# Designing an antibody Fv against a GIY-YIG nuclease family protein

The target is a GIY-YIG nuclease family protein from Alphaproteobacteria.

Target sequence: MPREARKAAVNAYKDRAVEAGIYAIRCAATGETWVGGAPDLPAIRNRLWFTLRLGTNTHRTLQDAWNRHGADAFAFEIVERLDEEASGYVRDRAMREHLTRWADRLGAVRI

Starting Fv, numbered sequentially along each chain: VH: QVQLVQSGAEVKKPGSSVKVSCKASGGTFSNYIIHWVRQAPGQGLEWIGRIFPGQDIPNYNQKFKGRATITADKSTSTAYMELSSLRSEDTAVYYCARGDGIAFDAFVYWGQGTLVTVSS VL: QIQLTQSPSSLSASVGDRVTITCSASSSGIRLYWYQQKPGKAPKAWIYYADRLESGVPSRFSGSGSGTDYTLTISSLQPEDFATYYCQQEKGTLWTFGGGTKVEIK

Predicted starting complex, target first:
């Protein structure tokens, strides 16, 4: 890539909107469901799948289910995106409140 | 593009068995749970069971345990539901259904239904 | 297995009426869905996760509830809403339908 094009691509990546929100992980084999909140939903999916594949995920019940049933039984779903204009403490408080509601609605383990 | 195509209508005698097929297209068959649901004439919906073809794991409504057998053939992308010891009250339309994702979803895709009539 | 009790089993209402259908579960920790079925047709997914409308469902429909008690509401009944409505729960690998509520337009 020309120097200007590479610089523009790097700047566009830095300016991308961050998707904060609530996600769910479901095991098709057992029906178990986990919910979590993350400030960057694409990043948390990649981190979760990476650590689950390595066997190093810190969420014990999730890692145990993954070890028993394997990656092909698991799905990741974004269940809610939070307001992009909220920041800092306001976003973190909203995320905790929404996470509690989703855990109840889905009968899910909080992670 | 997701399509569930079921086998044709059947007339059976009491005490016999029926096996209904459901051929799925659209997506990777082994990734999606296939459900079986029936509806007797003038009656409500009744969930029979499901199968996760990726791991060949079926689960059943307690009412049908011992009589229903749900299987899948990944090589043909086809799920099957067999109901044994048929009675007249088993007369119903039998549907296969699935959700839109790997995880548990509402049943957004339905087969066309298979009428099974049990009469002497 | 979890049982679902729908109420009423049938109702008649006029165009424009507010209609409420209830679904009670024998235990909590479930995920709750609603289906619409017209005579001679397969059911259509209508509401998922208790309160989220499927694509194409009119905004006059709403769902609410948590735990064991759930409702489907039609804020202003239309002629095309004549149908039977089913709630459905899932918990783990087991699924259950409610008995259905037939909605008739006067």
């Amino acid at each position: 890539m020309p120097r200007e094009a590479r610089k523009a691509a790097v700047n566009a990546y830095k300016d991308r909107a961050v998707e904060a929100g609530i996600y769910a992980i479901r095991c098709a084999a057992t029906g178990e469901t986990w919910v979590g909140g993350a400030p960057d939903l694409p990043a948390i999916r990649n981190r979760l799948w990476f650590t689950l594949r390595l066997g190093t995920n810190t969420h014990r019940t999730l890692q145990d289910a993954w070890n028993r049933h394997g990656a092909d039984a698991f799905a990741f779903e974004i269940v809610e995106r939070l307001d992009e204009e909220a920041s800092g403490y306001v976003r973190d408080r909203a995320m905790r409140e929404h996470l509690t509601r989703w855990a109840d609605r889905l009968g899910a383990v909080r992670i | 593009q997701v399509q569930l195509v079921q086998s044709g209508a059947e007339v059976k005698k009491p005490g016999s068995s029926v096996k209904v097929s459901c051929k799925a297209s659209g997506g990777t068959f082994s990734n999606y749970i296939i459900h079986w649901v029936r509806q007797a004439p003038g009656q409500g919906l009744e969930w029979i069971g499901r199968i996760f073809p990726g791991q060949d794991i079926p689960n059943y409504n307690q009412k049908f345990k011992g009589r229903a057998t749900i299987t899948a053939d990944k090589s043909t992308s086809t799920a099957y539901m067999e109901l044994s010891s048929l009675r007249s009250e088993d007369t119903a339309v039998y549907y296969c259904a699935r959700g839109d994702g790997i995880a548990f979803d509402a049943f957004v895709y339905w087969g066309q239904g298979t009428l099974v009539t049990v009469s002497s | 297995q979890i049982q679902l009790t729908q109420s009423p089993s049938s109702l008649s209402a006029s165009v424009g009426d507010r209609v409420t259908i209830t679904c009670s579960a024998s235990s909590s920790g479930i995920r709750l869905y609603w289906y619409q079925q017209k005579p001679g047709k397969a059911p259509k997914a209508w509401i998922y996760y208790a309160d989220r409308l499927e694509s194409g469902v009119p905004s006059r429909f709403s769902g609410s509830g948590s735990g064991t008690d759930y409702t489907l509401t039609i804020s202003s009944l239309q002629p095309e809403d004549f149908a039977t409505y089913y709630c459905q729960q899932e918990k783990g690998t087991l699924w259950t339908f409610g008995g259905g509520t037939k909605v008739e337009i006067k």

Every structure and every effect on binding described here is computed rather than measured.

1. What does VL R52M, in CDR-L2, do to the starting design? Predicted binding is stronger, and this mutant becomes the template. VL Arg52 lies against target Trp102 and hydrogen-bonds to the backbone of target Val79, but its positive charge sits near target Arg105. Methionine gives up that bond and rests on both Trp102 and Arg105. Elsewhere, VL Arg31 gains hydrogen bonds to target Gly31 and Thr33, while VL Tyr49 loses its hold on target Glu77. Replacing charge repulsion with nonpolar contact probably accounts for the gain.

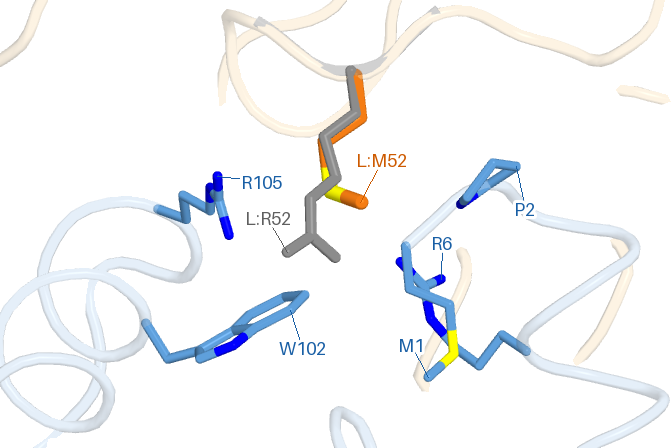
VL R52M near target Trp102 and Arg105, with the old binder laid onto the new pose, the old side chain gray, the new one orange and target residues blue. Each close-up shows one of several predicted models, with close polar atoms joined by dashes; a bond that most other predictions lack is treated as absent in the text.

2. How does VL D51E, next door in CDR-L2, compare with the template? It ranks lower, so aspartate stays. VL Asp51 forms a salt bridge with target Arg105, and glutamate keeps that bridge while also lying against the arginine. The contacts do not explain the decline, although a longer, more flexible side chain may cost more to hold in place.

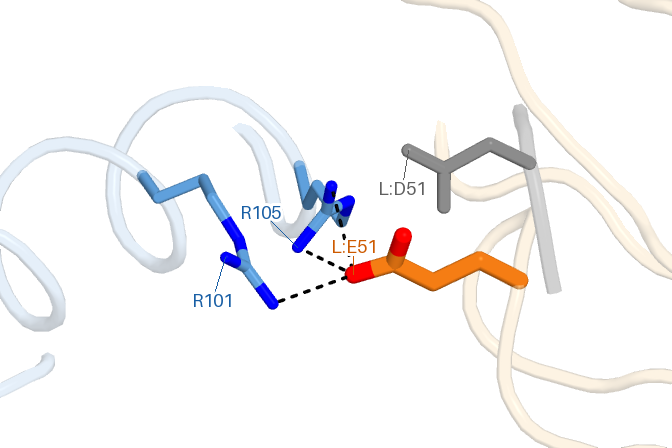
VL D51E beside target Arg101 and Arg105.

3. What follows from VH Q55D in CDR-H2? The mutant is expected to be a weaker binder and is set aside. VH Gln55 hydrogen-bonds to target Asp72 and to the backbone of target His69. Aspartate makes neither bond and only grazes target Ala29. It is shorter, lacks the amide's hydrogen-bond donor and shares the charge of Asp72, any of which could make it a poor fit.

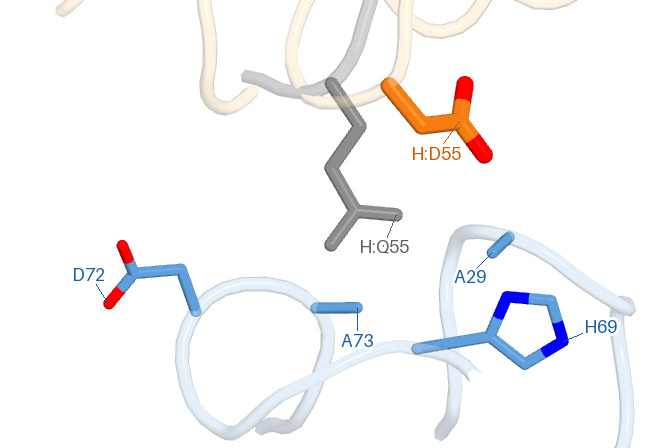
VH Q55D with target Ala29, His69, Asp72 and Ala73.

4. Where does VH A103Y, in CDR-H3, rank? About level with the template, which keeps its alanine. VH Ala103 touches target Glu77 and hydrogen-bonds to it through its own backbone. Tyrosine instead spreads across target Arg26, Ala28, Ala73, Phe74 and Ala75 and bonds to the Ala73 backbone, while VH Asp105 gains a salt bridge with target Arg3. These additions may merely offset the lost grip on Glu77.

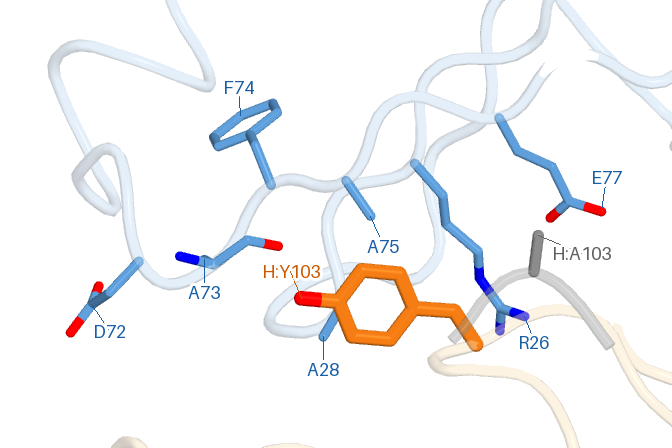
VH A103Y among target Arg26, Ala28, Ala73, Phe74, Ala75 and Glu77.

5. What happens with VL R31G in CDR-L1? Predicted binding is far weaker, and the change is dropped. Although close to the like charge of target Arg26, VL Arg31 hydrogen-bonds to target Thr33 and the backbones of target Gly31 and Leu106, and leans on Leu106 as well. Glycine keeps none of this and just brushes target Arg105. The arginine's network appears to be worth much more than any repulsion it brings.

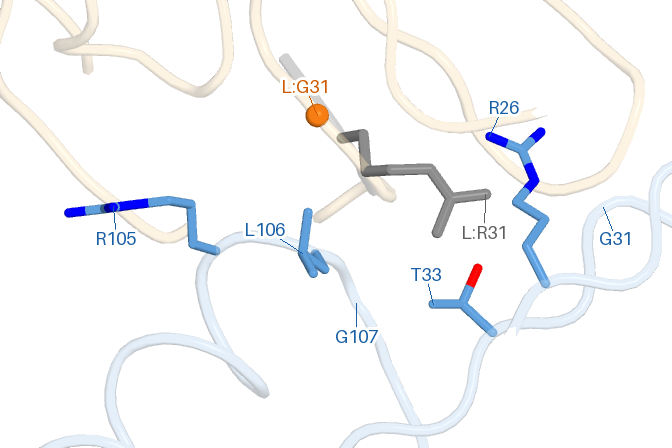
VL R31G with target Arg26, Gly31, Thr33, Arg105 and Leu106.

6. How does VL R31F fare at the same position? It ranks far lower, leaving arginine in place. The mutant cannot be placed on the target with confidence, so its contacts are unknown. Phenylalanine offers bulk but no side-chain donors for target Thr33 or the nearby backbone, which suggests that filling the space is not enough.

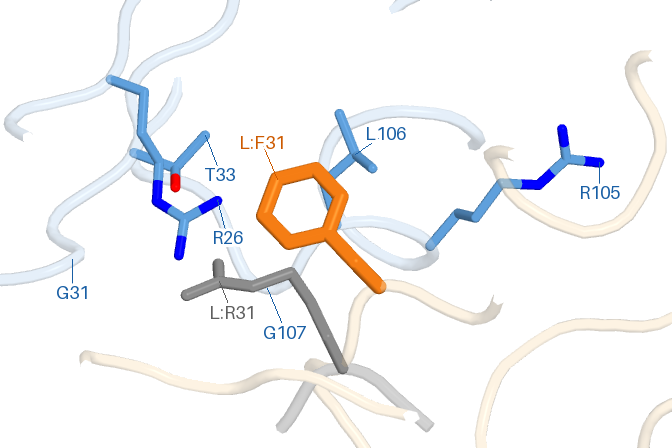
VL R31F shown with target Arg26, Gly31, Thr33 and Leu106.

7. What is the effect of VL G92H in CDR-L3? A weaker binder is expected, and the template keeps glycine. VL Gly92 makes only glancing contact with target Thr30 and Gly31, and histidine only with Thr30. So small a difference does not explain the result. The loop may depend on a backbone shape that glycine adopts more easily.

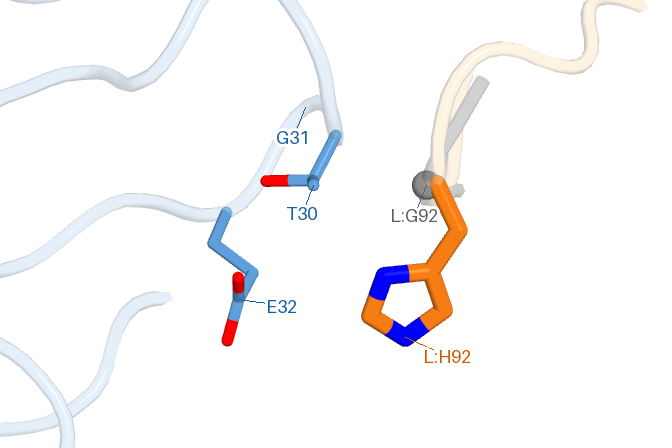
VL G92H next to target Thr30, Gly31 and Glu32.

8. What does VH A103V do in CDR-H3? The mutant ranks higher and becomes the template, which now carries VH Val103 with VL Met52. Valine preserves alanine's contact and backbone hydrogen bond with target Glu77 and also reaches target Ala24. Alongside it, VH Ile102 gains contact with target Ala28 and VH Phe104 with target Val79, though VL Arg31 loses its bond to target Gly31. A compact, branched side chain seems to seat the loop more snugly on the target's strands without giving up Glu77 as tyrosine does.

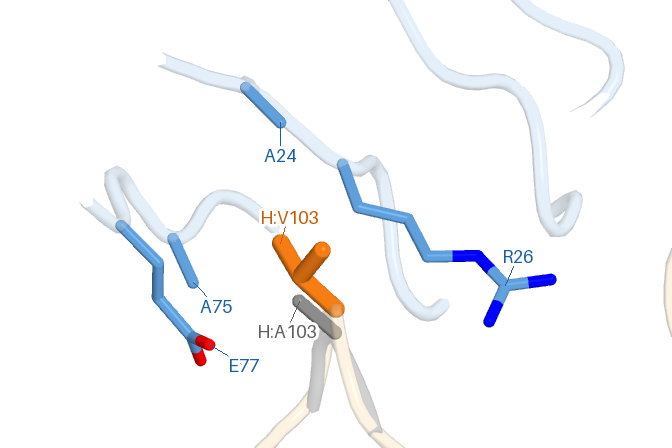
VH A103V with target Ala24, Arg26, Ala75 and Glu77.

9. How does the design respond to VH G101R, also in CDR-H3? Its predicted binding is weaker, so the change is not kept. VH Gly101 scarcely meets target Glu77. Arginine lies against that glutamate but forms no salt bridge, despite the opposite charge. Meanwhile VH Phe104 leaves target Arg6 and Glu77 and meets target Leu106, suggesting that the long side chain disturbs the rest of the loop.

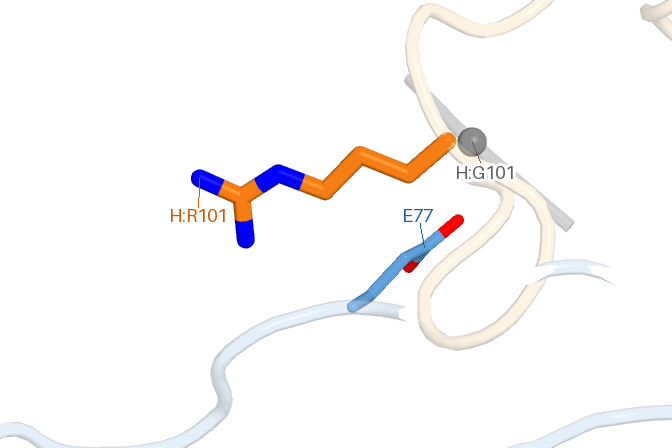
VH G101R beside target Glu77.

10. What about VH G101L? This mutant ranks lower and is also left behind. Leucine makes fuller contact with target Glu77 than glycine does, but VH Phe104 again loses that residue, this time picking up target Trp102. Since a charged and a nonpolar side chain behave alike, bulk is the likelier problem.

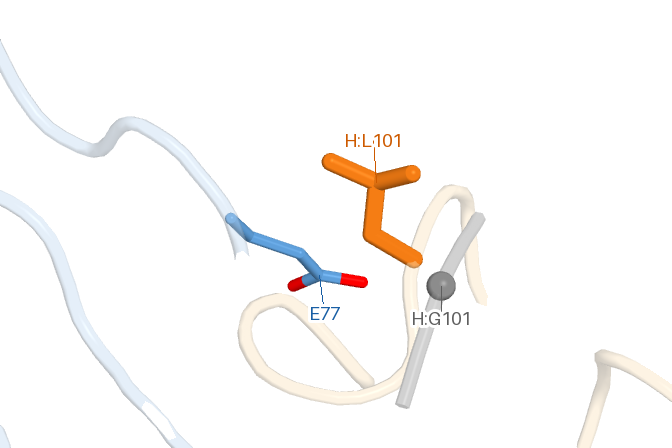
VH G101L beside target Glu77.

11. What comes of VH V103G in the same loop? The mutant is expected to be a far weaker binder, and valine is retained. VH Val103 rests on target Ala24 and Glu77, with a backbone hydrogen bond to the latter, whereas glycine only skims target Arg26 and Glu77. Neighbouring VH Ile102 also loses its contact with Arg26 and its backbone bond to Glu77. Removing the side chain probably both empties a space and loosens the loop.

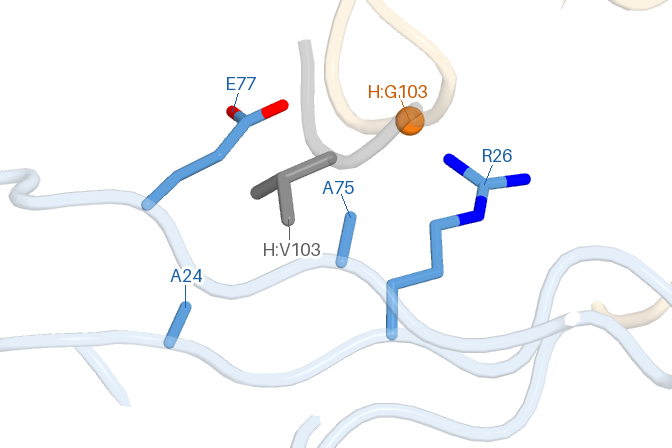
VH V103G with target Ala24, Arg26, Ala75 and Glu77.

12. Where does VL R31E, in CDR-L1, leave the design? It ranks far lower, and the template is unchanged. VL Arg31 lies against target Arg26 and Leu106 and bonds to target Thr33 and the Leu106 backbone. Glutamate could in principle pair with Arg26, yet no reliable bound arrangement emerges. Together with glycine and phenylalanine, it points to a need for arginine's reach and hydrogen-bond donors.

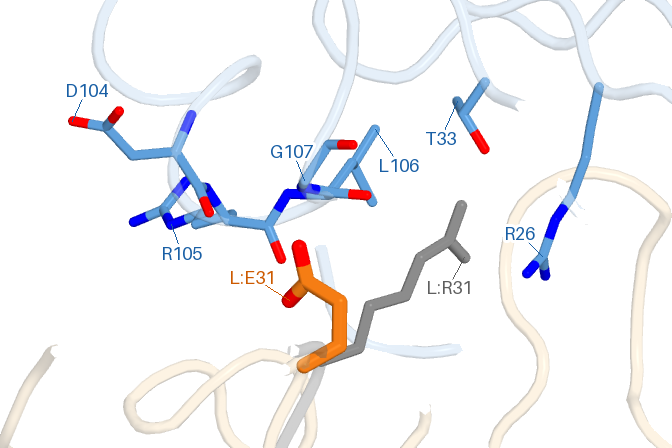
VL R31E laid onto the earlier design's pose, near target Arg26, Thr33 and Leu106.

13. How does VL E54F, in CDR-L2, affect the design? Predicted binding is about the same, and glutamate stays. VL Glu54 forms a salt bridge with target Arg3, while phenylalanine finds no lasting partner. Elsewhere, VH Ile57 gains contact with target Ala29, and VH Phe104 trades its packing for a backbone bond to target Glu77. Either the bridge contributes little, as is common for exposed ion pairs, or the rearrangements compensate.

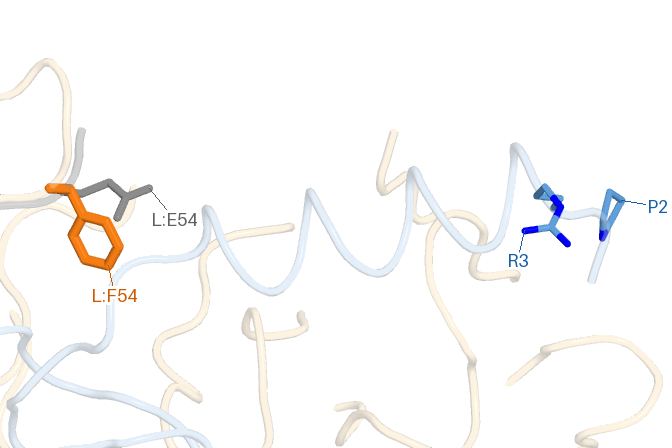
VL E54F near target Pro2 and Arg3.

14. What is the result of VH G101S in CDR-H3? This mutant is expected to be a stronger binder, and VH Ser101 joins VH Val103 and VL Met52 in the template. Where glycine hardly reaches target Glu77, serine hydrogen-bonds to it. VH Ile102 and Val103 lose their backbone bonds to Glu77, and the valine exchanges target Ala24 for Ala75. A small hydroxyl plausibly satisfies the carboxylate without the crowding that arginine or leucine would bring.

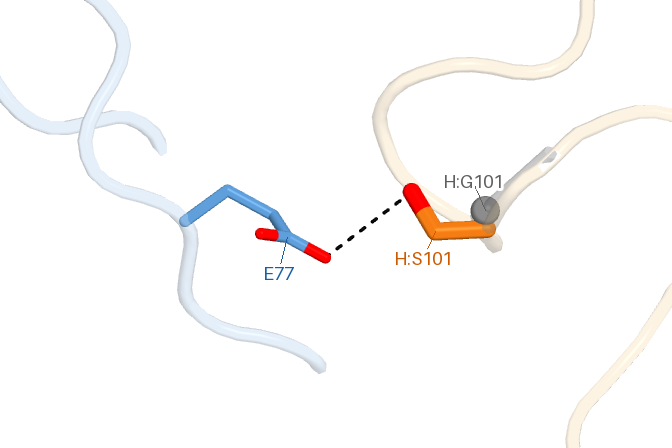
VH G101S beside target Glu77.

15. How does VH F104P, further along CDR-H3, turn out? Predicted binding is much weaker, so phenylalanine remains. VH Phe104 covers target Glu77 and Val79, whereas proline meets target Arg26 and the binder shifts on the target. VH Ser101 loses its bond to Glu77, and VH Gln55 no longer rests on target Asp72 and Ala73. New contacts, including a salt bridge from VH Asp105 to Arg26, do not make up the difference. Both the missing aromatic ring and proline's constrained backbone could be responsible.

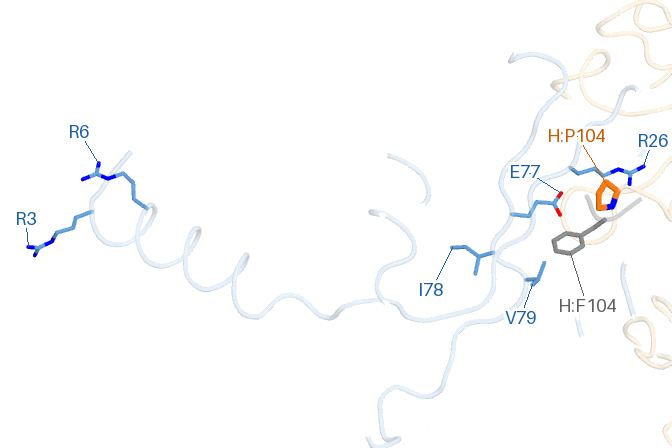
VH F104P with target Arg26, Glu77 and Val79.

16. What does VH I102N do in that loop? It ranks far lower and is discarded. VH Ile102 nestles against target Arg26, Ala28 and Ala75, and its backbone hydrogen-bonds to Arg26. Asparagine holds no stable contact, and the losses spread: VH Phe104 comes off target Glu77 and Val79, and VL Arg31 off Arg26. A patch of alanine methyl groups and an arginine's hydrocarbon stem probably has little to offer a polar amide.

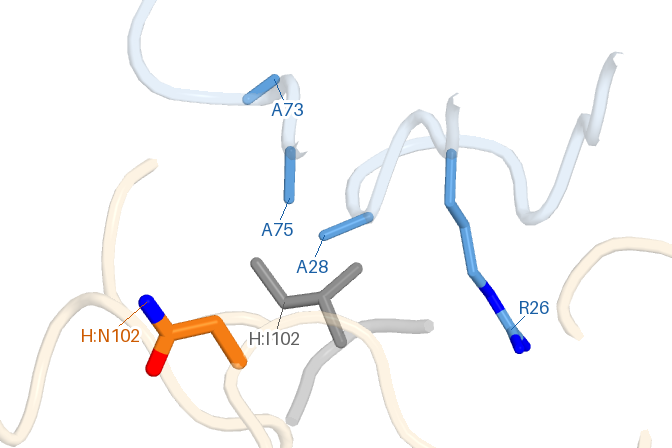
VH I102N among target Arg26, Ala28, Ala73 and Ala75.

17. How does VH V108D, near the base of CDR-H3, compare? It ranks about the same and is not adopted. VH Val108 only brushes target Met1 and Arg3, and aspartate makes no persistent contact, even with that arginine nearby. The position seems too peripheral for this change to matter.

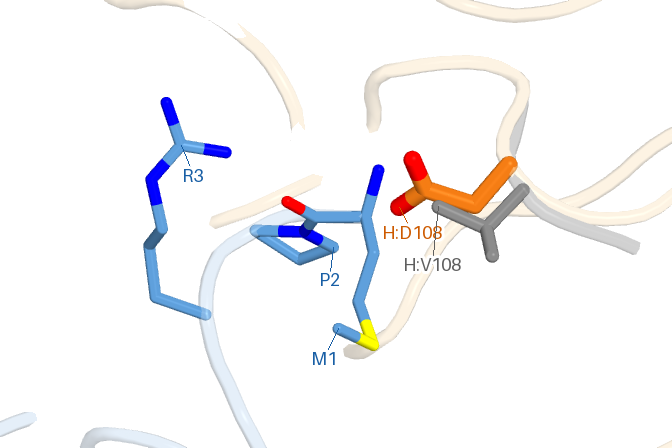
VH V108D near target Met1, Pro2 and Arg3.

The best design overall is the mutant from paragraph 14, which combines VL R52M, VH A103V and VH G101S. It is expected to be a far stronger binder than the starting Fv, and its interface is modelled with confidence.

Final sequence: VH: QVQLVQSGAEVKKPGSSVKVSCKASGGTFSNYIIHWVRQAPGQGLEWIGRIFPGQDIPNYNQKFKGRATITADKSTSTAYMELSSLRSEDTAVYYCARGDSIVFDAFVYWGQGTLVTVSS VL: QIQLTQSPSSLSASVGDRVTITCSASSSGIRLYWYQQKPGKAPKAWIYYADMLESGVPSRFSGSGSGTDYTLTISSLQPEDFATYYCQQEKGTLWTFGGGTKVEIK

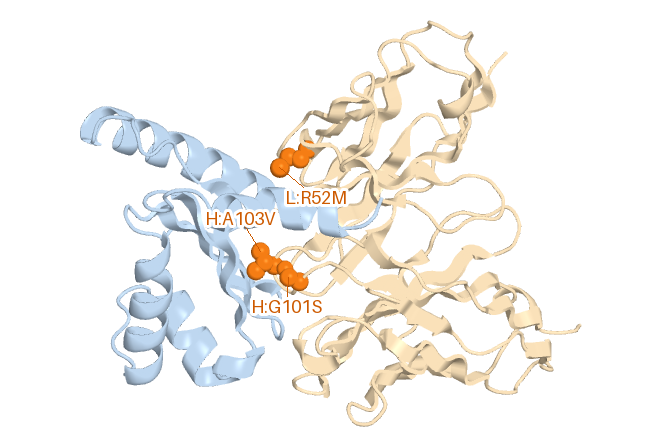
The whole final complex, with the target pale blue, the binder pale orange and the side chains that differ from the start as orange spheres.

On this target, the predictions favor a CDR-H3 that fits closely over the strands bearing target Arg26, Ala75, Glu77 and Val79. That means a small hydrogen-bond donor at VH 101 for Glu77, a branched hydrophobic residue at VH 102, compact valine at VH 103 and phenylalanine rather than proline at VH 104. Beside this patch, they favor a neutral amide at VH 55 that can reach target His69 and Asp72.

In VL, the predictions favor arginine at 31 to bond with target Thr33 and the Leu106 backbone. Against the target helix bearing Arg101, Trp102 and Arg105, they prefer aspartate at VL 51 for salt bridges and an uncharged, flexible side chain at VL 52. The modelled interface also includes VH Arg50 and Phe52 at target Ala28, VL Tyr49 on that helix and VL Glu90 paired with target Arg26, though no mutant tests them. VL 54 and VH 108 each tolerate the one change tried.

For predicted binding, the changes most worth avoiding are replacing VL Arg31, making VH 102 polar, and putting glycine at VH 103 or proline at VH 104. Smaller penalties come with bulk at VH 101 or VL 92, aspartate at VH 55, a longer acid at VL 51 and arginine at VL 52, close to target Arg105.